Interviewer: The target is a resolvase/invertase-type recombinase catalytic domain-containing protein: MDEQKRLRAWVYARIPGDYDGTMNSYKVCSMQALHDGCDIVGGSIDERGGWLLRPGYRDMMQQIKGGKVDRVYICRMRQISGKERHLYSFFKRLMQHGVQVTAMEYSLRDRVNMFRLARRVERYATRKRRQLPW

The starting nanobody, numbered sequentially along its chain, is: EVQLVESGGGLVQAGESLRLSCAASGSISKFFTVGWYRQPPGKQREGVAAIFNNGVEIYAESVKGRFAISKANAKNTVYLQMNSLRPEDTAVYYCKVVLNLESYWGQGTQVTVSS

In silico complex, binder last:
């Protein structure tokens, strides 16, 4: 009897200027989603730098808004963005839709930045009665 | 709608090989992903292998080096070659495809590996 709903996973990768690295990130994240028993329902990549003109990210957010995704797999948080402002917006969107994110790696720099960001995210989650995205 | 029919399961001895086939009713080249999952006795369904439309192939760590996924687009068929089978590979194996963010599953085929 399978009474548990299988989590629907989206895989996202982005390393501007490094297509082979982007595809390796996609593979690593897909392997982890498979290992975790997720139903990998979608995925996308972006190849360009900057915050704008990210069709892969836009597709991911559109499906999250549509209730089609339960968990996002990424290799490193900077593949979403290196800027705290953009990461907070990403986490807020995930929390608004009950979506979690799993990152494969955190650098020491990522961990320091995430410490400050985590407090903001935790305050939002408490105030809005949302599950944390991690 | 996409219909999937698995075949090739059965009872084998440890160390032997089996090849599973999954025939799809639609054009397999249009699927985002095609893959195989399995449900061991008393356990949750787990992923085994997948091929994505970007050419990436992935495998569960427990089957890497022993199993190989492939597809024949002209035959709309996905294959899973299972070599060096072990008793822990015993499970119902399911074919799965994704089209337009919808997952479609086969009915499953039983694979039993005796020691």
């Amino acid at each position: 009897m399978d009474e548990q709903k299988r989590l629907r996973a989206w895989v996202y990768a982005r390393i501007p200027g490094d297509y082979d690295g982007t595809m390796n990130s996609y593979k690593v994240c897909s392997m982890q989603a498979l290992h975790d028993g997720c139903d990998i329902v979608g995925g996308s990549i972006d190849e360009r730098g900057g915050w704008l003109l990210r069709p892969g990210y836009r597709d991911m957010m559109q499906q999250i808004k549509g209730g089609k995704v339960d968990r996002v797999y990424i290799c490193r948080m900077r593949q979403i963005s290196g800027k705290e402002r953009h990461l907070y917006s990403f986490f807020k969107r995930l929390m608004q839709h009950g979506v979690q994110v799993t990152a494969m790696e955190y650098s020491l720099r990522d961990r320091v930045n995430m410490f400050r960001l985590a407090r903001r995210v935790e305050r939002y989650a408490t105030r809005k009665r949302r599950q944390l995205p991690w | 709608e996409v219909q999937l029919v698995e075949s090739g399961g059965g009872l084998v001895q440890a160390g032997e090989s089996l090849r599973l086939s999954c025939a799809a009713s639609g054009s397999i080249s249009k699927f985002f992903t095609v893959g195989w999952y399995r449900q061991p006795p008393g356990k949750q369904r787990e992923g085994v292998a997948a091929i994505f439309n970007n050419g990436v192939e992935i495998y569960a760590e427990s089957v890497k080096g022993r199993f190989a996924i492939s597809k024949a687009n002209a035959k709309n068929t996905v294959y899973l070659q299972m070599n060096s089978l072990r008793p822990e590979d015993t499970a119902v194996y399911y074919c799965k495809v994704v089209l337009n963010l919808e997952s479609y599953w086969g009915q499953g085929t039983q694979v039993t590996v005796s020691s």

Designer: All structures and outcomes here are computed predictions, plausible but unverified by measurement.

Interviewer: Does binding rise after the nanobody mutation S103T?

Designer: No, it is predicted to fall, so the starting design remains the current lead. Ser103, in the binder's CDR3 loop, hydrogen-bonds to target Asp39. Threonine keeps the hydroxyl, but its added methyl may crowd the site. The mutant cannot be placed reliably on the target.

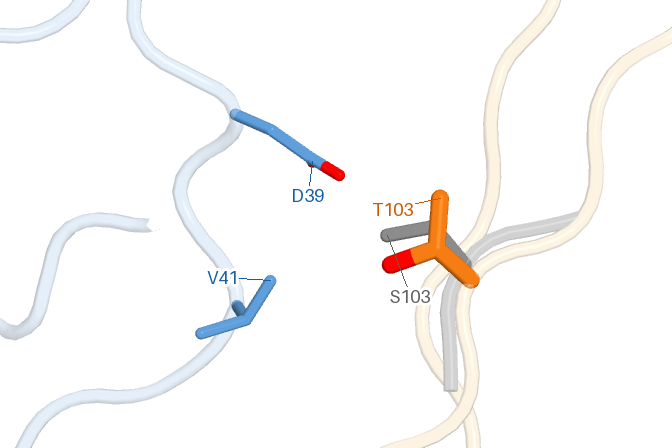
S103T overlaid on the earlier pose, with the old side chain gray, the new one orange, and target Asp39 and Val41 blue. Throughout, dashed lines are the polar contacts of just the one model drawn; some don't hold up in repeat predictions, and the text doesn't count them.

Interviewer: In what direction, if any, would F32M+F52Q move binding?

Designer: Downward, the predictions say. The binder's Phe32, in CDR1, rests against target Val41, Gly42 and Gly43, while its Phe52, in CDR2, meets target Tyr26, Ser30 and Ile40. Losing both rings probably costs nonpolar contact, though no dependable pose emerges to show it.

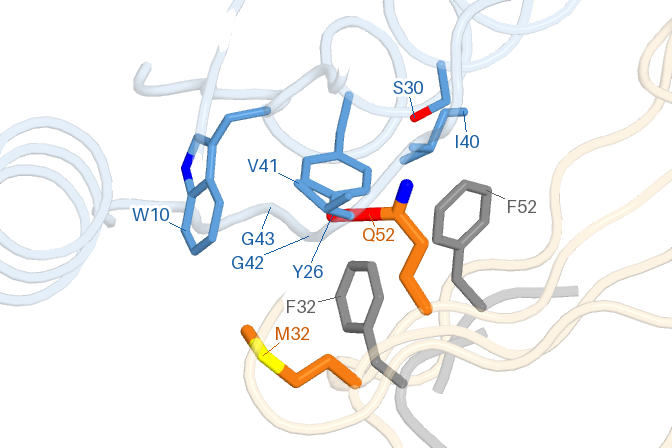
F32M+F52Q with target Trp10, Tyr26, Ser30 and Ile40 through Gly43.

Interviewer: Would swapping the current lead for K96I+E102D improve our hit?

Designer: Yes, a predicted improvement, and both CDR3 mutations carry forward. Ile96 gives up lysine's salt bridge to target Asp39, and Asp102 only grazes target Lys68, which glutamate bridges. Contacts with target Trp10, Met23 and Tyr26 also go, while binder Thr33 gains a hydrogen bond to the target's Ile40 backbone. These changes, mostly losses, don't readily explain the gain.

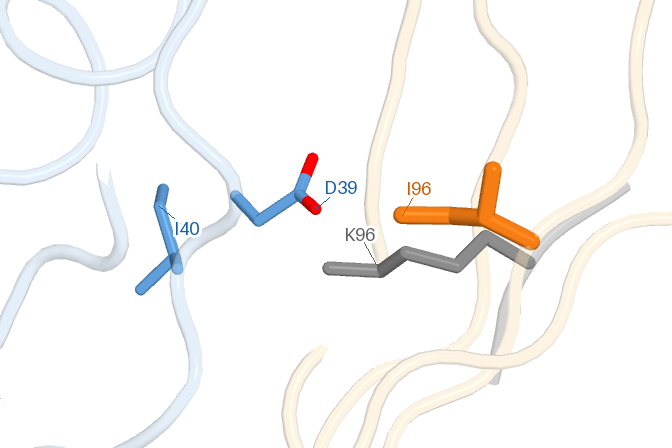
K96I beside target Asp39 and Ile40.

Interviewer: Is the L101G mutant likely to gain or lose affinity?

Designer: It is expected to lose a great deal. Leu101 in CDR3 lies against target Val41, Gln63 and Lys68. Glycine removes that side chain and may loosen the loop, and the mutant's placement is uncertain.

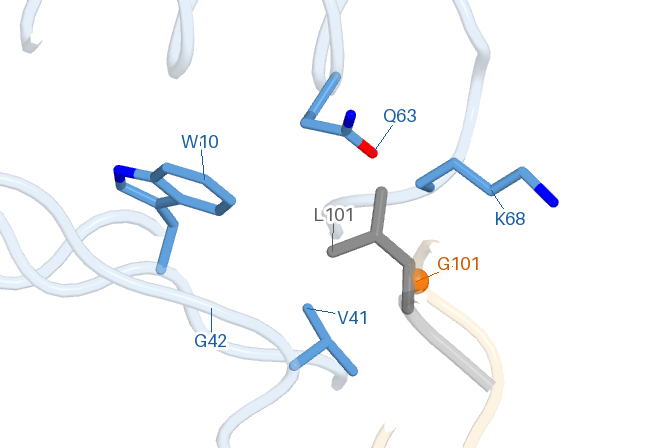
L101G among target Trp10, Val41, Gly42, Gln63 and Lys68.

Interviewer: Does F32H+T33V+L101G represent an improvement in binding?

Designer: Yes, a large predicted improvement, making this the current lead. Yet all three new residues only skim the target around Val41. Binder Phe52 regains target Tyr26, but hydrogen bonds to target Asp39 and Ile40 go, as does some packing against its Leu34 and Arg6. The contacts leave the gain unexplained. Since L101G alone is unfavorable, its effect seems to depend on the CDR1 mutations.

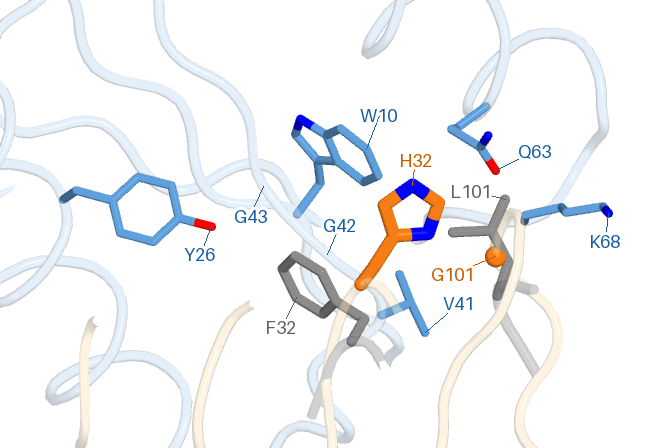
F32H and L101G with target Tyr26, Val41, Gly42, Gln63 and Lys68.

Interviewer: Does N54I+N100D make the association less stable?

Designer: Yes, the modelled association is less stable. Ile54 in CDR2 keeps asparagine's contacts with target Met23 and Tyr26, and Asp100 in CDR3 turns a glancing contact with target Gln63 into a hydrogen bond. Nothing there accounts for the decline.

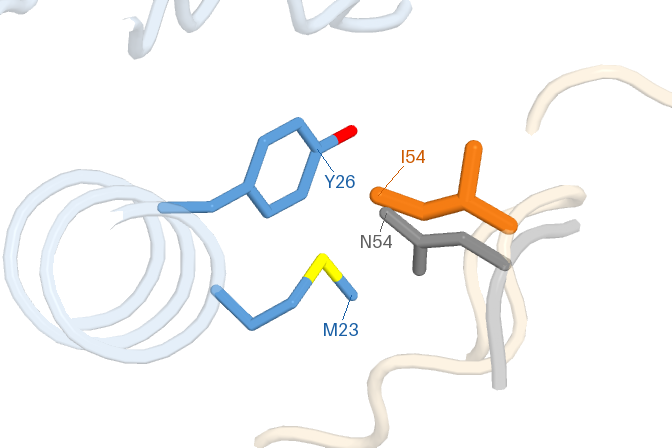
N54I beside target Met23 and Tyr26.

Interviewer: Does binding rise after V33Y+V98I?

Designer: No, predicted binding falls sharply. Binder Val33 lightly touches target Ile40 through Gly42, and Val98 in CDR3 leans on target Val41. Larger side chains may not fit against that stretch, though there is no trustworthy pose to check.

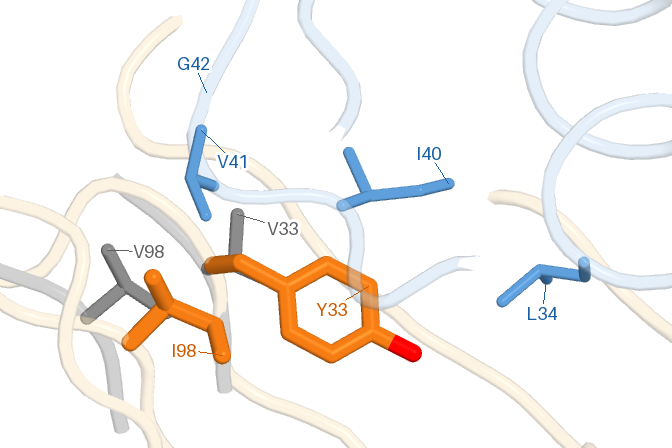
V33Y+V98I with target Leu34, Ile40, Val41 and Gly42.

Interviewer: Which way, if any, would V98I alone move binding?

Designer: Steeply downward in the predictions, again without a settled pose. One extra carbon is enough, which suggests that binder Val98 fits against target Val41 with little room to spare.

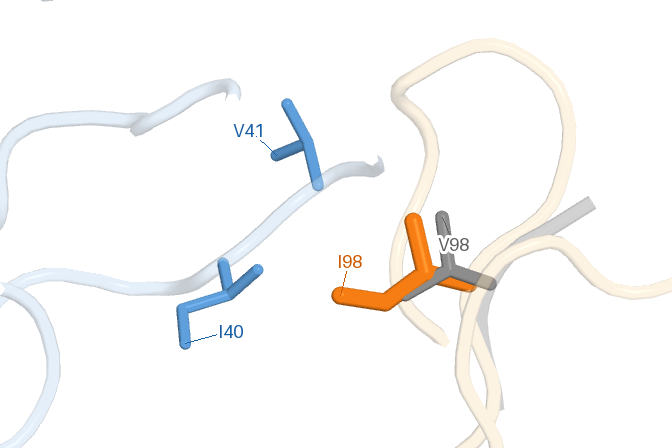
V98I beside target Ile40 and Val41.

Interviewer: Would swapping the current lead for V56Q+D102N improve our hit?

Designer: No, a major predicted setback. In the current lead, binder Val56 sits against target Tyr26 and Lys27, and binder Asp102 now forms a salt bridge with target Lys68. Glutamine makes the first site polar, and asparagine removes the charge at the second. Either could matter, and the mutant's pose is unresolved.

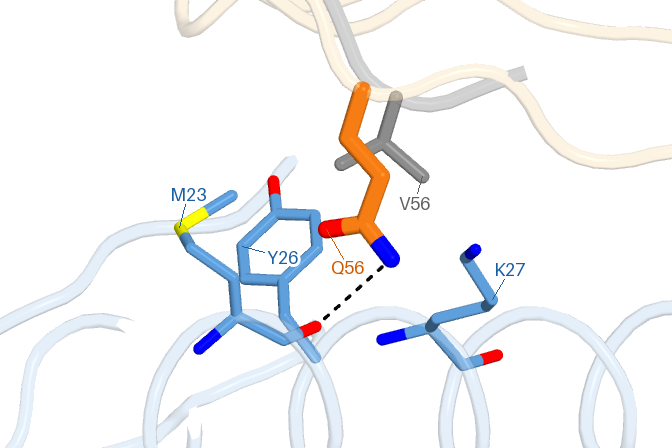
V56Q near target Met23, Tyr26 and Lys27.

Interviewer: Is F52I likely to gain or lose affinity?

Designer: A heavy loss is expected. Binder Phe52 spans target Tyr26 and Ser30 in a helix and Ile40 in a loop, whereas isoleucine reaches only Tyr26. Binder Val33 gains packing against target Val41, and binder Tyr37 a hydrogen bond to target Asp39, apparently too little to compensate.

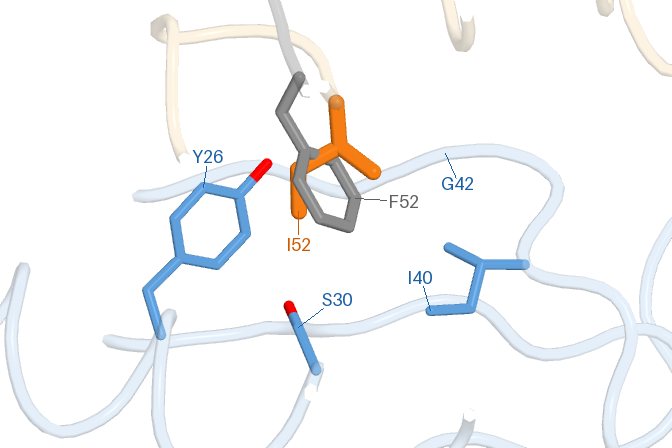
F52I with target Tyr26, Ser30, Ile40 and Gly42.

Interviewer: Does N100R+G101L represent an improvement?

Designer: No, a large computed regression, with no clear docking position. Binder Asn100 and Gly101 only brush target Gln63 and Lys68. Added bulk may disturb the loop, or arginine may repel Lys68, but the two mutations can't be separated here.

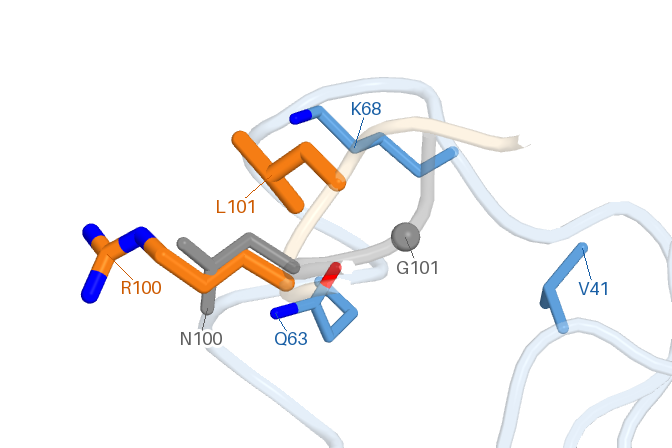
N100R+G101L overlaid on the earlier pose, with target Val41, Gln63 and Lys68.

Interviewer: Does H32F+N100G+D102E make the association less stable?

Designer: Yes, it is predicted to be much less stable. Binder His32 and Asn100 make only faint contact, while Asp102 pairs with target Lys68. Glutamate keeps that charge, so its length, the larger ring or a looser loop could be responsible. The pose is too uncertain to tell.

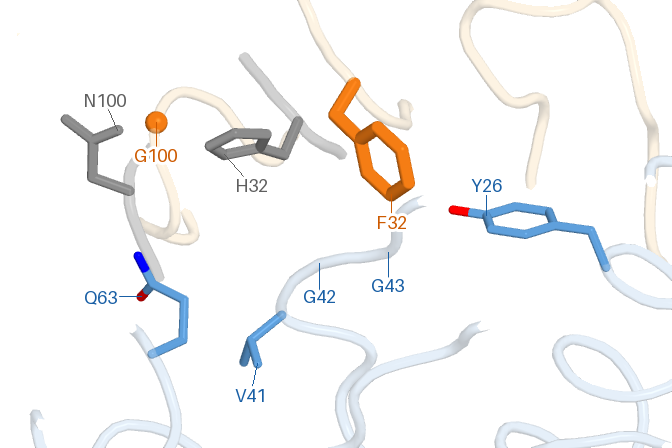
H32F and N100G with target Tyr26, Val41 through Gly43, and Gln63.

Interviewer: Does binding rise after V33L+F52I?

Designer: No, computed binding drops steeply, and no reliable arrangement emerges. The binder loses the ring spanning target Tyr26, Ser30 and Ile40. F52I is already costly alone, and a larger residue at binder position 33, near target Val41, doesn't rescue it.

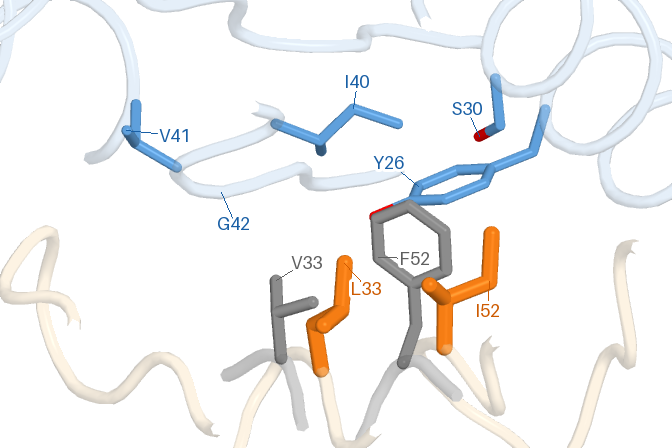
V33L+F52I with target Tyr26, Ser30 and Ile40 through Gly42.

Interviewer: In what direction, if any, would F52L move binding?

Designer: Far downward, as modelled. Like isoleucine, leucine keeps target Tyr26 but loses Ser30 and Ile40, with the same gains elsewhere. Moving the branch point doesn't help, so being hydrophobic appears insufficient here.

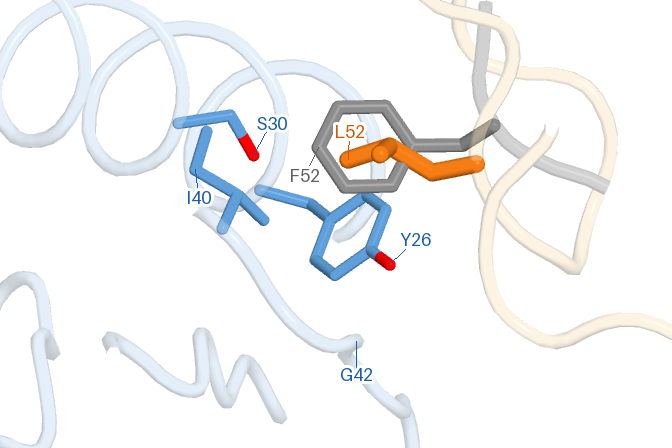
F52L with target Tyr26, Ser30, Ile40 and Gly42.

Interviewer: Would swapping the current lead for I96K improve our hit?

Designer: Yes, a predicted improvement, and it becomes the current lead. Binder Ile96 has no consistent partner, whereas the restored lysine forms a salt bridge with target Asp39 and a hydrogen bond to the target's Ile40 backbone. Binder Ser103 regains its bond to Asp39, and binder Val33 settles against target Val41. The earlier gain from K96I+E102D may therefore come despite K96I, though the background differs.

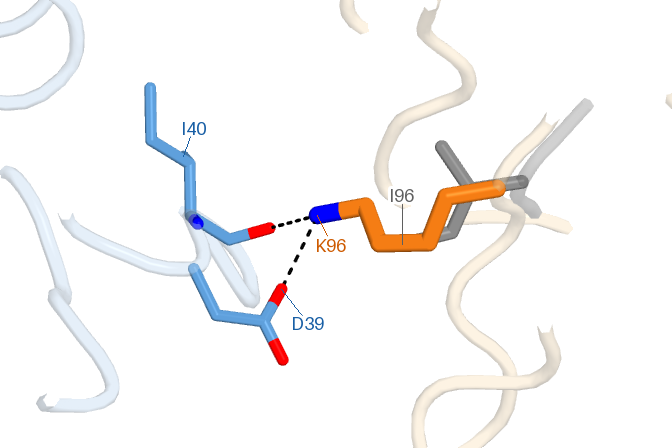
I96K beside target Asp39 and Ile40.

Interviewer: Is V33F likely to gain or lose affinity?

Designer: It is predicted to lose substantially. Binder position 33 trades target Val41 for Ile40. The binder's framework Tyr37 loses its hydrogen bond to that Ile40's backbone and meets target Leu34 instead. The bulky ring may be shifting the interface.

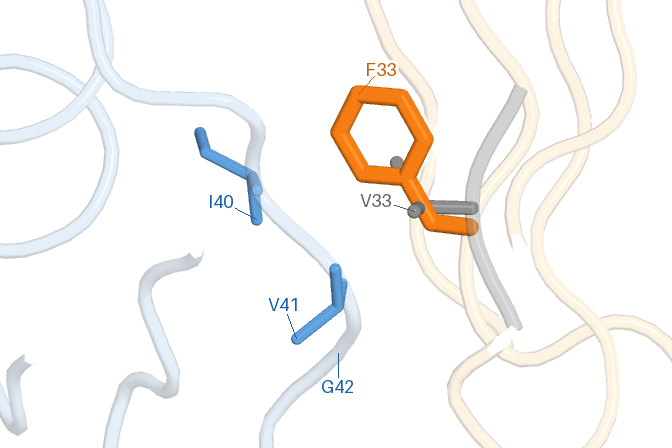
V33F with target Ile40, Val41 and Gly42.

Interviewer: Does F52V represent an improvement in binding?

Designer: No, a severe predicted regression, without a well-defined pose. Valine is probably too short to span target Tyr26, Ser30 and Ile40, consistent with the other replacements of binder Phe52.

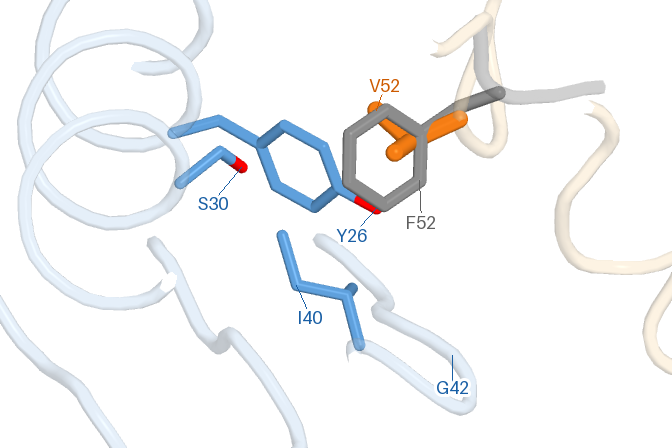
F52V with target Tyr26, Ser30, Ile40 and Gly42.

Interviewer: Does N100F make the association less stable?

Designer: Yes, far less stable in the predictions. Like asparagine, phenylalanine scarcely reaches target Gln63 and Lys68, so local contacts offer no explanation. Binder Tyr37 again exchanges its bond to target Ile40 for contact with Leu34, hinting at an indirect effect.

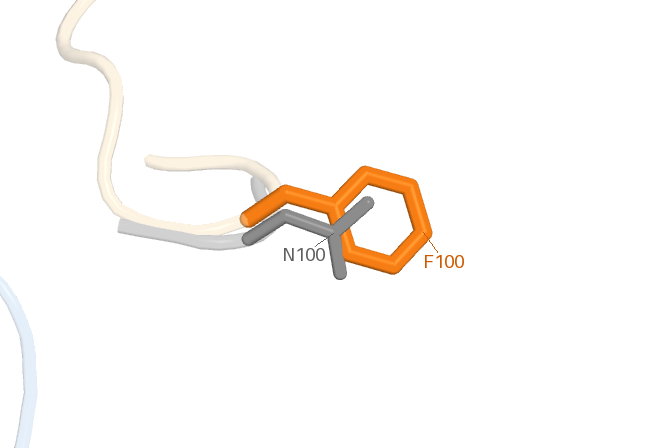
N100F, with no target residue close enough to draw.

Interviewer: Which design comes out best overall?

Designer: The one carrying F32H+T33V+L101G+E102D, with Lys96 restored. It is predicted to bind far better than the start, with a confidently modelled interface. Its sequence is: EVQLVESGGGLVQAGESLRLSCAASGSISKFHVVGWYRQPPGKQREGVAAIFNNGVEIYAESVKGRFAISKANAKNTVYLQMNSLRPEDTAVYYCKVVLNGDSYWGQGTQVTVSS

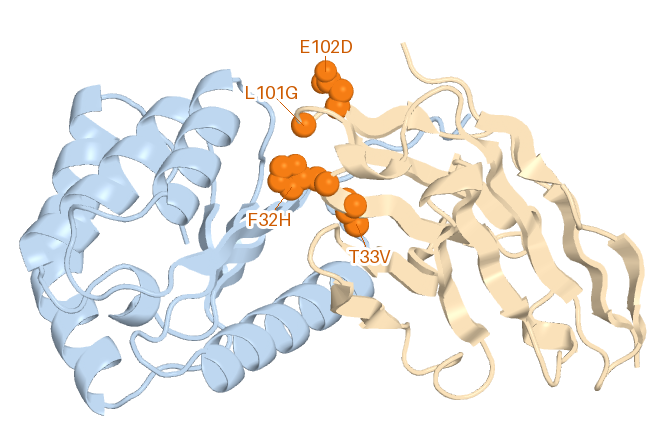
The final complex, with the target pale blue, the binder pale orange, and side chains that differ from the start as orange spheres.

Interviewer: What does this target want from a binder?

Designer: Along the target's helix, the predictions favor nonpolar CDR2 side chains. Phe52 links target Tyr26 and Ser30 to Ile40, Val56 meets target Tyr26 and Lys27, and Ile58 covers target Ser30, Met31 and Leu34.

At the adjoining target loop, they favor the binder's positive Lys96 and small, polar Ser103 for target Asp39, and compact valines at binder positions 33 and 98 for target Val41. The binder's acidic Asp102 pairs with target Lys68. Its framework also takes part, though untested by mutation: Tyr37 hydrogen-bonds to the backbone of target Cys38 and Ile40, and Arg45 forms a salt bridge with target Asp2.

On the binder, the predictions argue against replacing Phe52 with an aliphatic residue or adding bulk at 33, 98, 100 or 103. They support Gly101 only in the company of His32 and Val33, so those three are best kept together.